# Mutating a minibinder against a Bacillota protein kinase domain-containing protein

Target sequence: MKLCLRCMHELSDDMVICPNCGYEEGTLPKEAYYLPAGILLGERYIIGKVLGYGGFGITYIGYDELLKRIVAIKEYFPSNFATRGLESRDVVIYSGEANEQYQAGLQRFISEAKRLAQFNQSDNIVHIYDCIQENKTGYIIMEYLEGKTVKELLKEKKKLEYLCKIKS

Starting binder: NPVKDFIRLALAILILILTGQSYLFSKEEIREELREIVDFVEDQGGNIDDFDVDDFDPDNEDDRDSLFELKDNLLEIENQ

Folding the sequences together gives this model.
Amino acid sequence: MKLCLRCMHELSDDMVICPNCGYEEGTLPKEAYYLPAGILLGERYIIGKVLGYGGFGITYIGYDELLKRIVAIKEYFPSNFATRGLESRDVVIYSGEANEQYQAGLQRFISEAKRLAQFNQSDNIVHIYDCIQENKTGYIIMEYLEGKTVKELLKEKKKLEYLCKIKS
Amino acid sequence: NPVKDFIRLALAILILILTGQSYLFSKEEIREELREIVDFVEDQGGNIDDFDVDDFDPDNEDDRDSLFELKDNLLEIENQ
């Protein structure tokens, strides 16, 4: 048995196309600097396909091998200060002032994870599970939300705005 | 209580943005959701200083700090 790297559904070893989401094994990454899908992070989390990219971070779907659940994994990756080679794990940090900015940004990334983790869980639908430093960068492991669930949250918020006399 | 329910959904959306799980949204969609939350907070008497939602960038440190301030305002309103 193996996992679909796009949706983390279990597959038989001989399947090439995931019956759950249609992902084809061997699909090349959209960008060469993404962390390779299928690697094991922190001896625990399988890295899957990229869910999204911001200027200072890449978000992947992942799988917690210990707790057998899907996670989202945010990687600190400031493209202005660092890169990564094809099929490489380690971030390559630019020299000079870029290195100093990289290191400062990494500490802020970790500090934000701590701030988010202190947020009252009774009001939080996205839980922060873990924070790891590896591959010369940092990672936040968190609860994965499917896109359908996010769209349902937005619909409900719009409905409640109307009931609260809040104009959009 | 629709007000408390709205606050909880707004908090969820702020956490999605801060955690990078807002990847299904365009920057303009994020700004629209934030405008609605800021308008709500101001209507409830909250104080959101120096936050320009129209220029919001989730990769900007000061803009992310504004989201934490917005979160604190929402929690304060909920506890009233």

All structures and binding effects described here are computed predictions, and none has been measured.

## R8S+L9M

Q: In the binder's first helix, Arg8 only grazes target Ser122, while Leu9 rests against target Glu156, Lys157 and Leu160. What do serine and methionine do here?

A: Predicted binding is about the same, so the starting binder remains the working design. Ser8 makes no lasting contact, and Met9 trades target Leu160 for Leu153. One flexible hydrophobic side chain seems able to stand in for another.

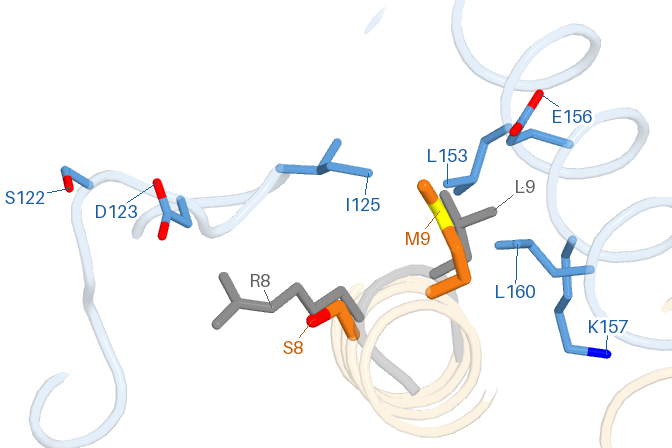
R8S+L9M near target Ser122, Leu153, Glu156, Lys157 and Leu160, with old side chains gray, new ones orange and target residues blue. Only one of the repeated predictions is pictured each time, with dashes for its possible hydrogen bonds; a bond that most other predictions lack is treated as absent in the text.

## L9V

Q: What if binder Leu9, lying against target Glu156, Lys157 and Leu160, shrinks to valine?

A: Again the prediction hardly moves, and leucine stays. Val9 touches target Leu153, Lys157 and Leu160, while binder Ala12 and Ile13 also reach Leu153. These neighbors may make up for the smaller side chain.

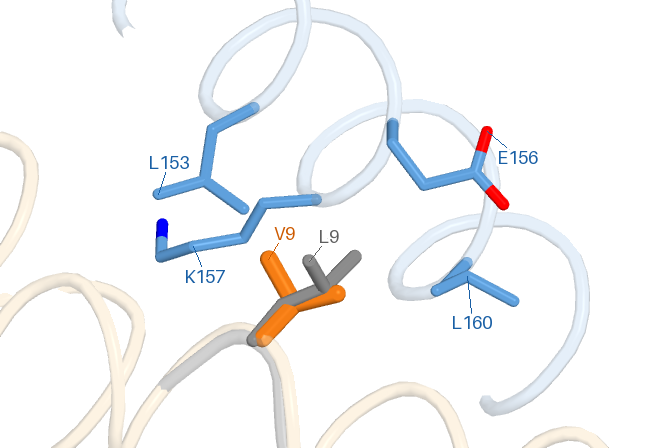
L9V with target Leu153, Glu156, Lys157 and Leu160.

## K71P

Q: Binder Lys71, in the third helix, leans on target Phe119. How does proline fare?

A: The mutant is predicted to bind far worse and is dropped. No reliable bound arrangement emerges. Proline lacks the backbone NH needed for helical hydrogen bonding, so it probably distorts this helix.

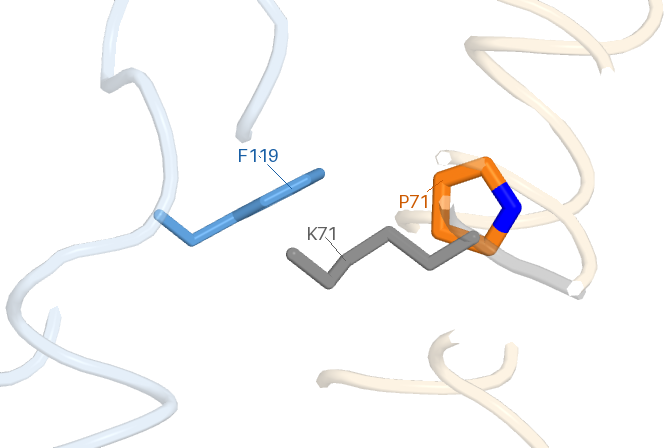
K71P, laid onto the earlier design's pose, beside target Phe119.

## D5E+E61P

Q: Binder Asp5 touches target Leu160 from the first helix, and binder Glu61 forms a salt bridge with target Arg108 from the third. What follows from glutamate at 5 and proline at 61?

A: The pair comes out ahead in the prediction and becomes the working design. Glu5 keeps the Leu160 contact. Pro61 lies against Arg108, whose salt bridge passes to binder Asp65. Position 61 is at the start of its helix, where proline often fits well, but either mutation could be responsible.

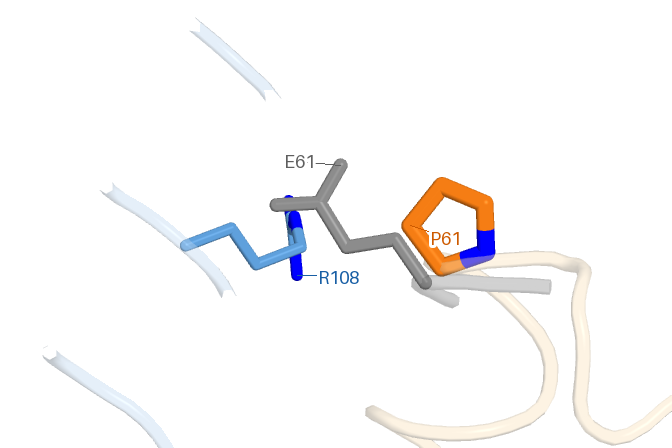
E61P beside target Arg108.

## G20A

Q: Binder Gly20, in the loop after the first helix, makes a backbone hydrogen bond to target Thr59. What does adding a methyl group do?

A: Expected affinity is essentially unchanged, and glycine is retained. Ala20 touches target Lys74 in place of the Thr59 bond, apparently an even trade.

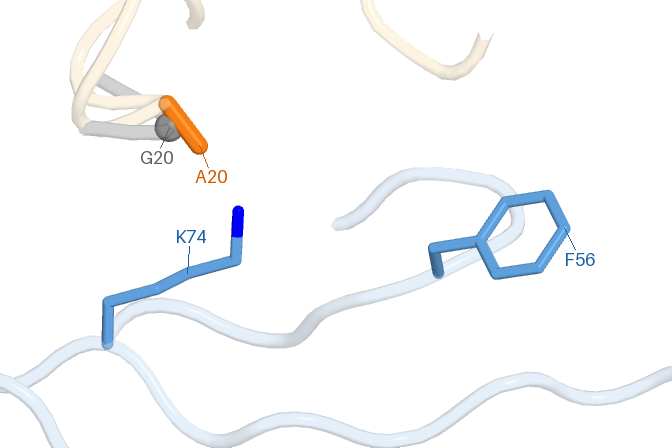
G20A with target Phe56 and Lys74.

## L16I

Q: Binder Leu16, late in the first helix, sits against target Val126 and Leu145. How does its isomer isoleucine compare?

A: It is predicted to bind better and is carried forward. Ile16 keeps only Leu145, but binder Gln21 regains a hydrogen bond to that residue's backbone. Binder Leu24 also reaches Leu145, and binder Glu29 meets target Leu154. The new shape may let the following loop settle more closely.

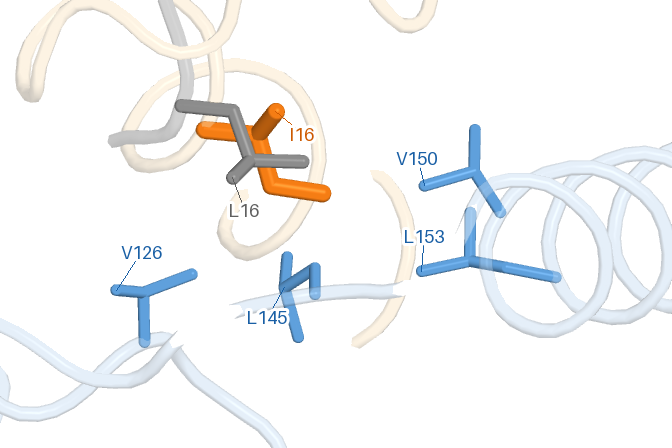
L16I among target Val126, Leu145, Val150 and Leu153.

## P2V

Q: At the tip of the first helix, binder Pro2 just brushes target Leu160 and Cys164. What happens with valine?

A: The prediction shows no real difference, so Pro2 stays. Val2 finds target Leu163, but a contact so near the chain's end may be too mobile to matter.

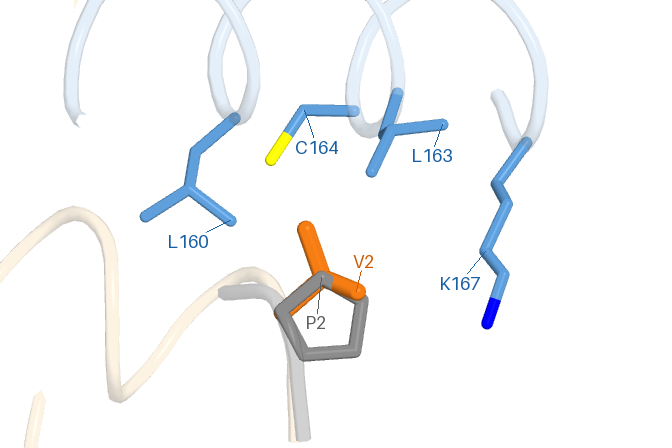
P2V near target Leu160, Leu163, Cys164 and Lys167.

## F68V

Q: Binder Phe68 extends from the third helix across target Glu112, Arg115 and Leu116. What is the effect of valine?

A: It is expected to reduce affinity and is rejected. Val68 holds no consistent contact, and binder Asp59 loses its hydrogen bond to the backbone of target Gly55. Valine is probably too short to cover the leucine and the nonpolar stems of its charged neighbors.

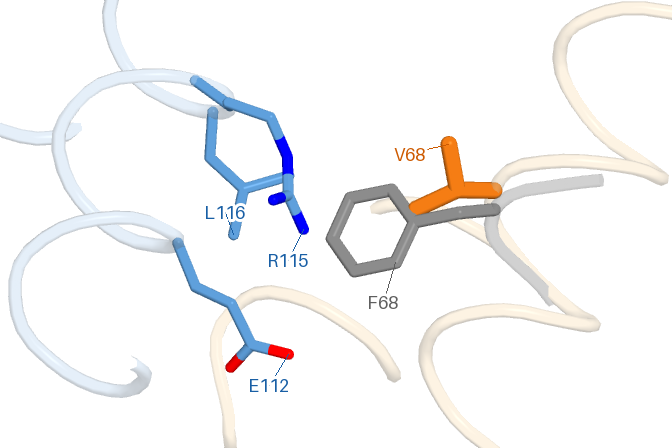
F68V facing target Glu112, Arg115 and Leu116.

## L9I+K71I

Q: Binder Leu9 now touches target Glu156 and Lys157, and binder Lys71 touches target Phe119. What if both become isoleucine?

A: The result is a large predicted loss, and neither is kept. The binder shifts on the target: Ile71 still meets Phe119, but Ile9 scarcely reaches Leu160, and binder Phe6 leaves target Lys157 and Glu161. Displacement of the first helix may be the cost, though this mutant cannot show which mutation causes it.

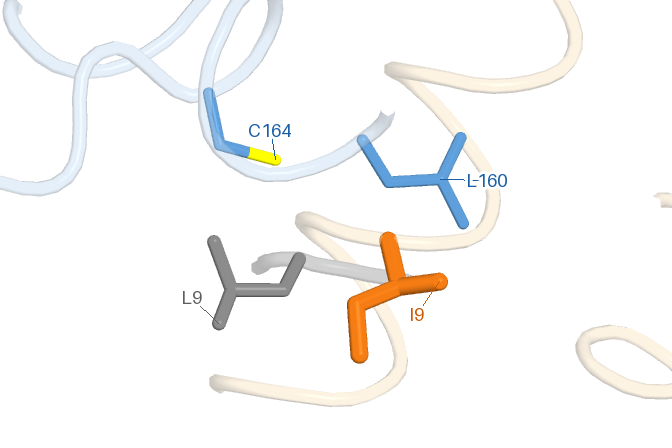
L9I near target Leu160 and Cys164, with the old binder laid onto the new pose.

## F6Y

Q: In the first helix, binder Phe6 lies on target Lys157, Leu160 and Glu161. How does tyrosine do?

A: It brings a predicted gain and joins the working design. Tyr6 keeps the same partners, and binder Ile37 now touches Lys157 too. A ring with a polar tip plausibly suits this partly charged surface, although no new hydrogen bond is evident.

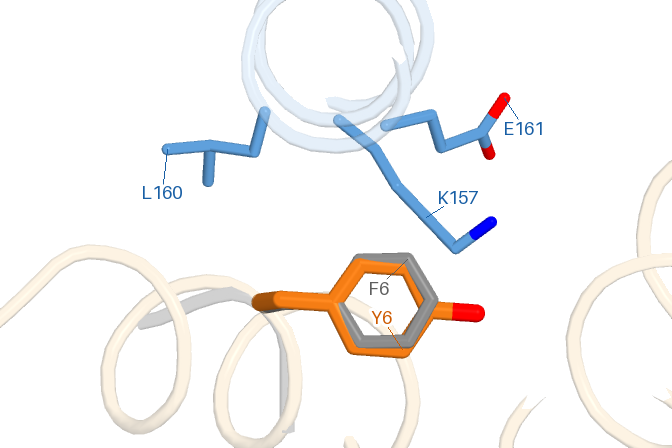
F6Y against target Lys157, Leu160 and Glu161.

## L9I+K71I with Tyr6 in place

Q: Binder Leu9 still touches target Glu156 and Lys157, while binder Lys71 now has no stable partner. How do the two isoleucines fare in this setting?

A: They come out far behind in the prediction and are discarded again. Ile9 touches Lys157 and Ile71 reaches target Phe119, but the binder moves, taking Tyr6 off target Lys157 and Glu161. The same patch seems to suffer as before.

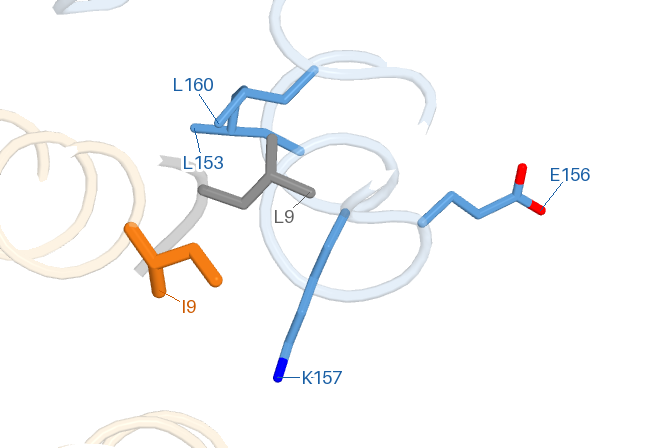
L9I with target Leu153, Glu156, Lys157 and Leu160.

## K71I

Q: What does isoleucine alone do in place of binder Lys71, which lacks a regular target contact?

A: It is expected to hurt badly, and the working design stands. Ile71 gains target Phe119, yet the binder repositions, with its Glu5 leaving target Leu160 and its Tyr6 leaving Lys157 and Glu161. This mutation could therefore account for the double mutants' predicted losses without L9I. The local contact does not explain the movement.

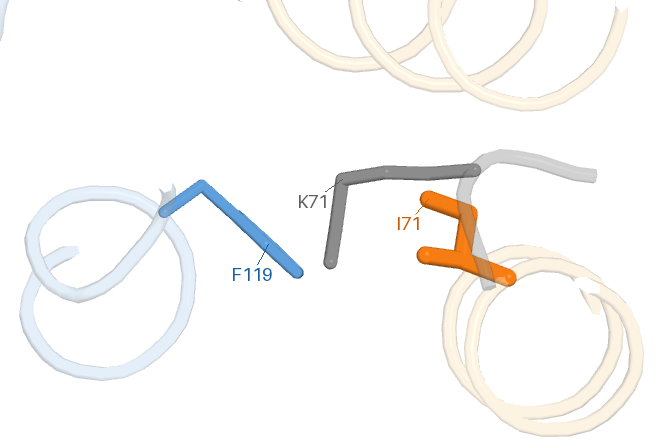
K71I beside target Phe119.

## D50G+K71I

Q: Neither binder Asp50, in a loop, nor binder Lys71 holds a steady contact with the target. What happens when they become glycine and isoleucine?

A: This mutant is predicted to bind better and becomes the working design. Ile71 meets target Phe119, binder Leu9 and Ala12 gain target Leu153, and binder Ile15 gains target Leu116. Gly50 stays off the interface, yet it is the only difference from the previous mutant. Its flexibility might let the binder accommodate Ile71 without shifting. D50G is not tested alone, so the predicted gain belongs to the pair.

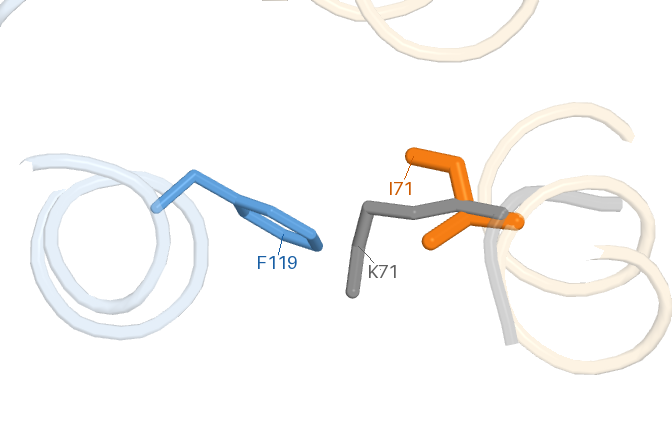
K71I, from the D50G+K71I mutant, beside target Phe119.

## E36D

Q: Binder Glu36, in the second helix, touches the similarly charged target Glu161. What does shortening it to aspartate do?

A: Predicted affinity holds level, and Glu36 remains. Asp36 still sits against Glu161, so any repulsion presumably persists.

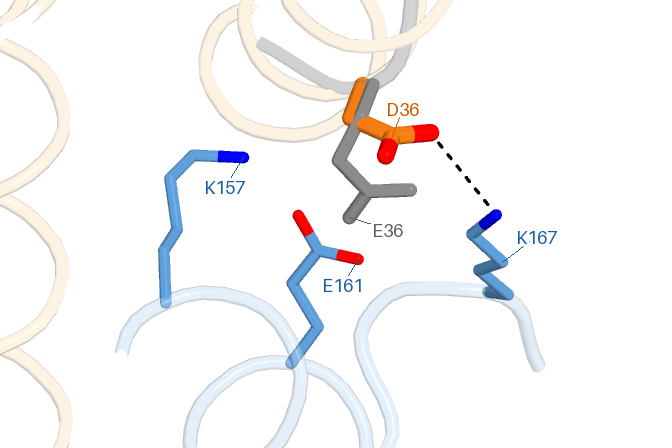
E36D near target Lys157, Glu161 and Lys167.

## E5A+Y23E

Q: Binder Glu5 touches target Leu160, and the binder's loop residue Tyr23 covers target Leu51, Gly52 and Thr59. How do alanine at 5 and glutamate at 23 perform?

A: Together they are expected to reduce affinity sharply and are set aside. The binding position changes, Ala5 lands on target Glu161, and Glu23 only skims target Gly52 and Tyr53. A carboxylate is likely a poor substitute for a flat ring on this uncharged strand, though E5A may contribute.

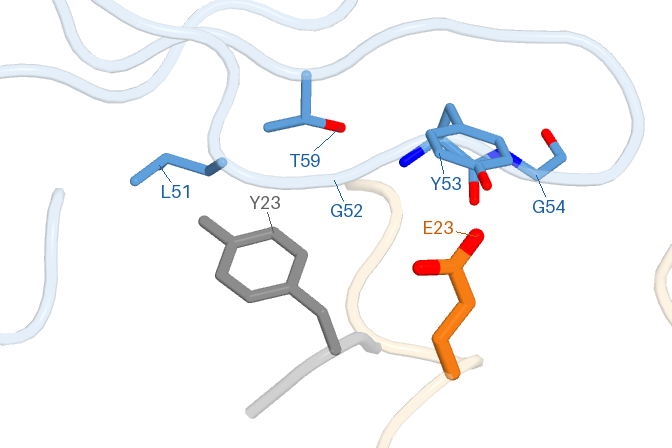
Y23E with target Leu51, Gly52, Tyr53, Gly54 and Thr59.

## T19W+I37D

Q: Binder Thr19 ends the first helix against target Val126, Ile128 and Met142, while binder Ile37 touches target Lys157 from the second. What do tryptophan at 19 and aspartate at 37 bring?

A: They bring a large predicted loss and are not adopted. Trp19 leaves the threonine's site to contact target Leu116 and hydrogen-bond to Glu112, and Asp37 forms a salt bridge with Lys157. Binder Leu9 and Ala12 lose target Leu153. Tryptophan may be too bulky, or aspartate may disrupt packing between the binder's helices.

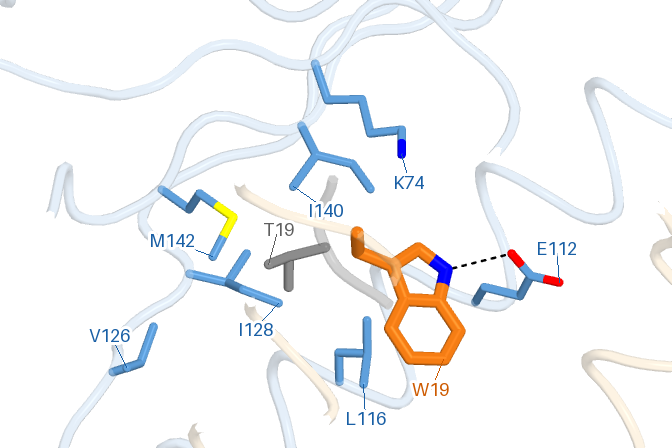
T19W among target Glu112, Leu116, Val126, Ile128 and Met142.

## I37F

Q: What if binder Ile37, next to target Lys157, becomes phenylalanine?

A: The mutant is predicted to bind far worse, so isoleucine stays. Phe37 has no persistent target contact, and the binder moves, pulling its Pro2, Glu5 and Tyr6 from their partners. Position 37 may need a compact hydrophobic residue to support the first helix, which would also fit the aspartate result.

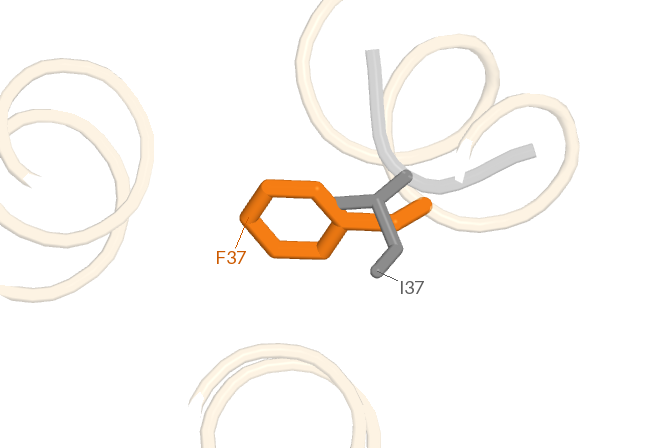
I37F, with the old binder laid onto the new pose and no target residue close enough to draw.

## L9I+E29K

Q: Binder Leu9 now spans target Leu153, Glu156, Lys157 and Leu160, and binder Glu29 touches target Leu154 from the second helix. What comes of isoleucine at 9 and lysine at 29?

A: The pair falls far behind in the prediction and is not kept. With no dependable bound structure, contacts cannot explain why. Reversing a charge near a lysine-rich target helix could be unfavorable, but neither mutation is tested alone.

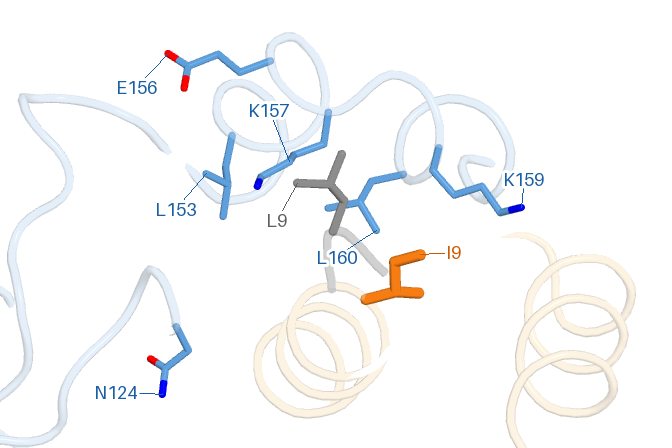
L9I near target Leu153, Glu156, Lys157 and Leu160.

## The final design

The best design carries D5E+F6Y+L16I+D50G+E61P+K71I. It is predicted to bind far better than the starting binder, with a confidently modelled interface.

Final sequence: NPVKEYIRLALAILIIILTGQSYLFSKEEIREELREIVDFVEDQGGNIDGFDVDDFDPDNPDDRDSLFELIDNLLEIENQ

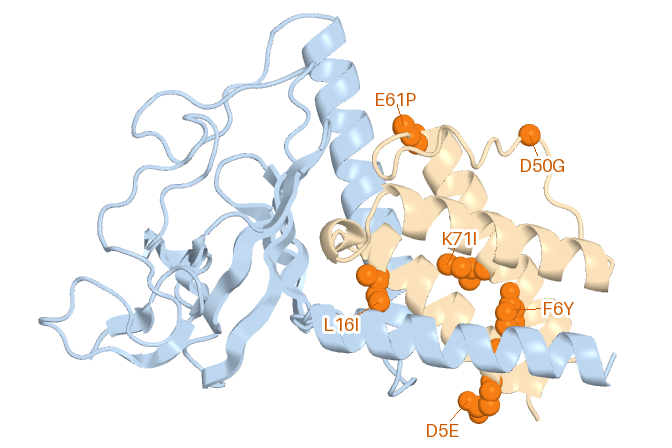
The whole final complex, with the target pale blue, the binder pale orange and side chains that differ from the start as orange spheres.

## What this target wants

The predictions favor a largely hydrophobic first helix. Binder Tyr6, Leu9 and Ile13 cover the target helix around Leu153 and Lys157, with tyrosine preferred to phenylalanine at 6 and methionine or valine tolerated at 9. Further along, binder Ile15 meets target Leu116 and Phe119, Ile16 outperforms leucine against target Leu145, and the small Thr19 fits beside target Met142.

In the following loop, the modelled interface uses binder Gln21 to hydrogen-bond to the backbone of target Glu143 and Leu145, and the ring of binder Tyr23 to cover target Leu51 and Gly52. The second helix supplies Glu33 for a salt bridge with target Lys157, alongside a compact, nonpolar Ile37. In the third, the predictions favor a large side chain such as Phe68 over target Leu116, accept Pro61 by target Arg108, and support Ile71 on target Phe119 only when Gly50 accompanies it.

They argue against proline at 71, valine at 68 and phenylalanine at 37. Tryptophan at 19, glutamate at 23, aspartate at 37, lysine at 29, alanine at 5 and isoleucine at 9 are suspect, but each appears only in a pair. Above all, the predictions favor keeping the first helix seated, since new contacts elsewhere do not make up for dislodging it.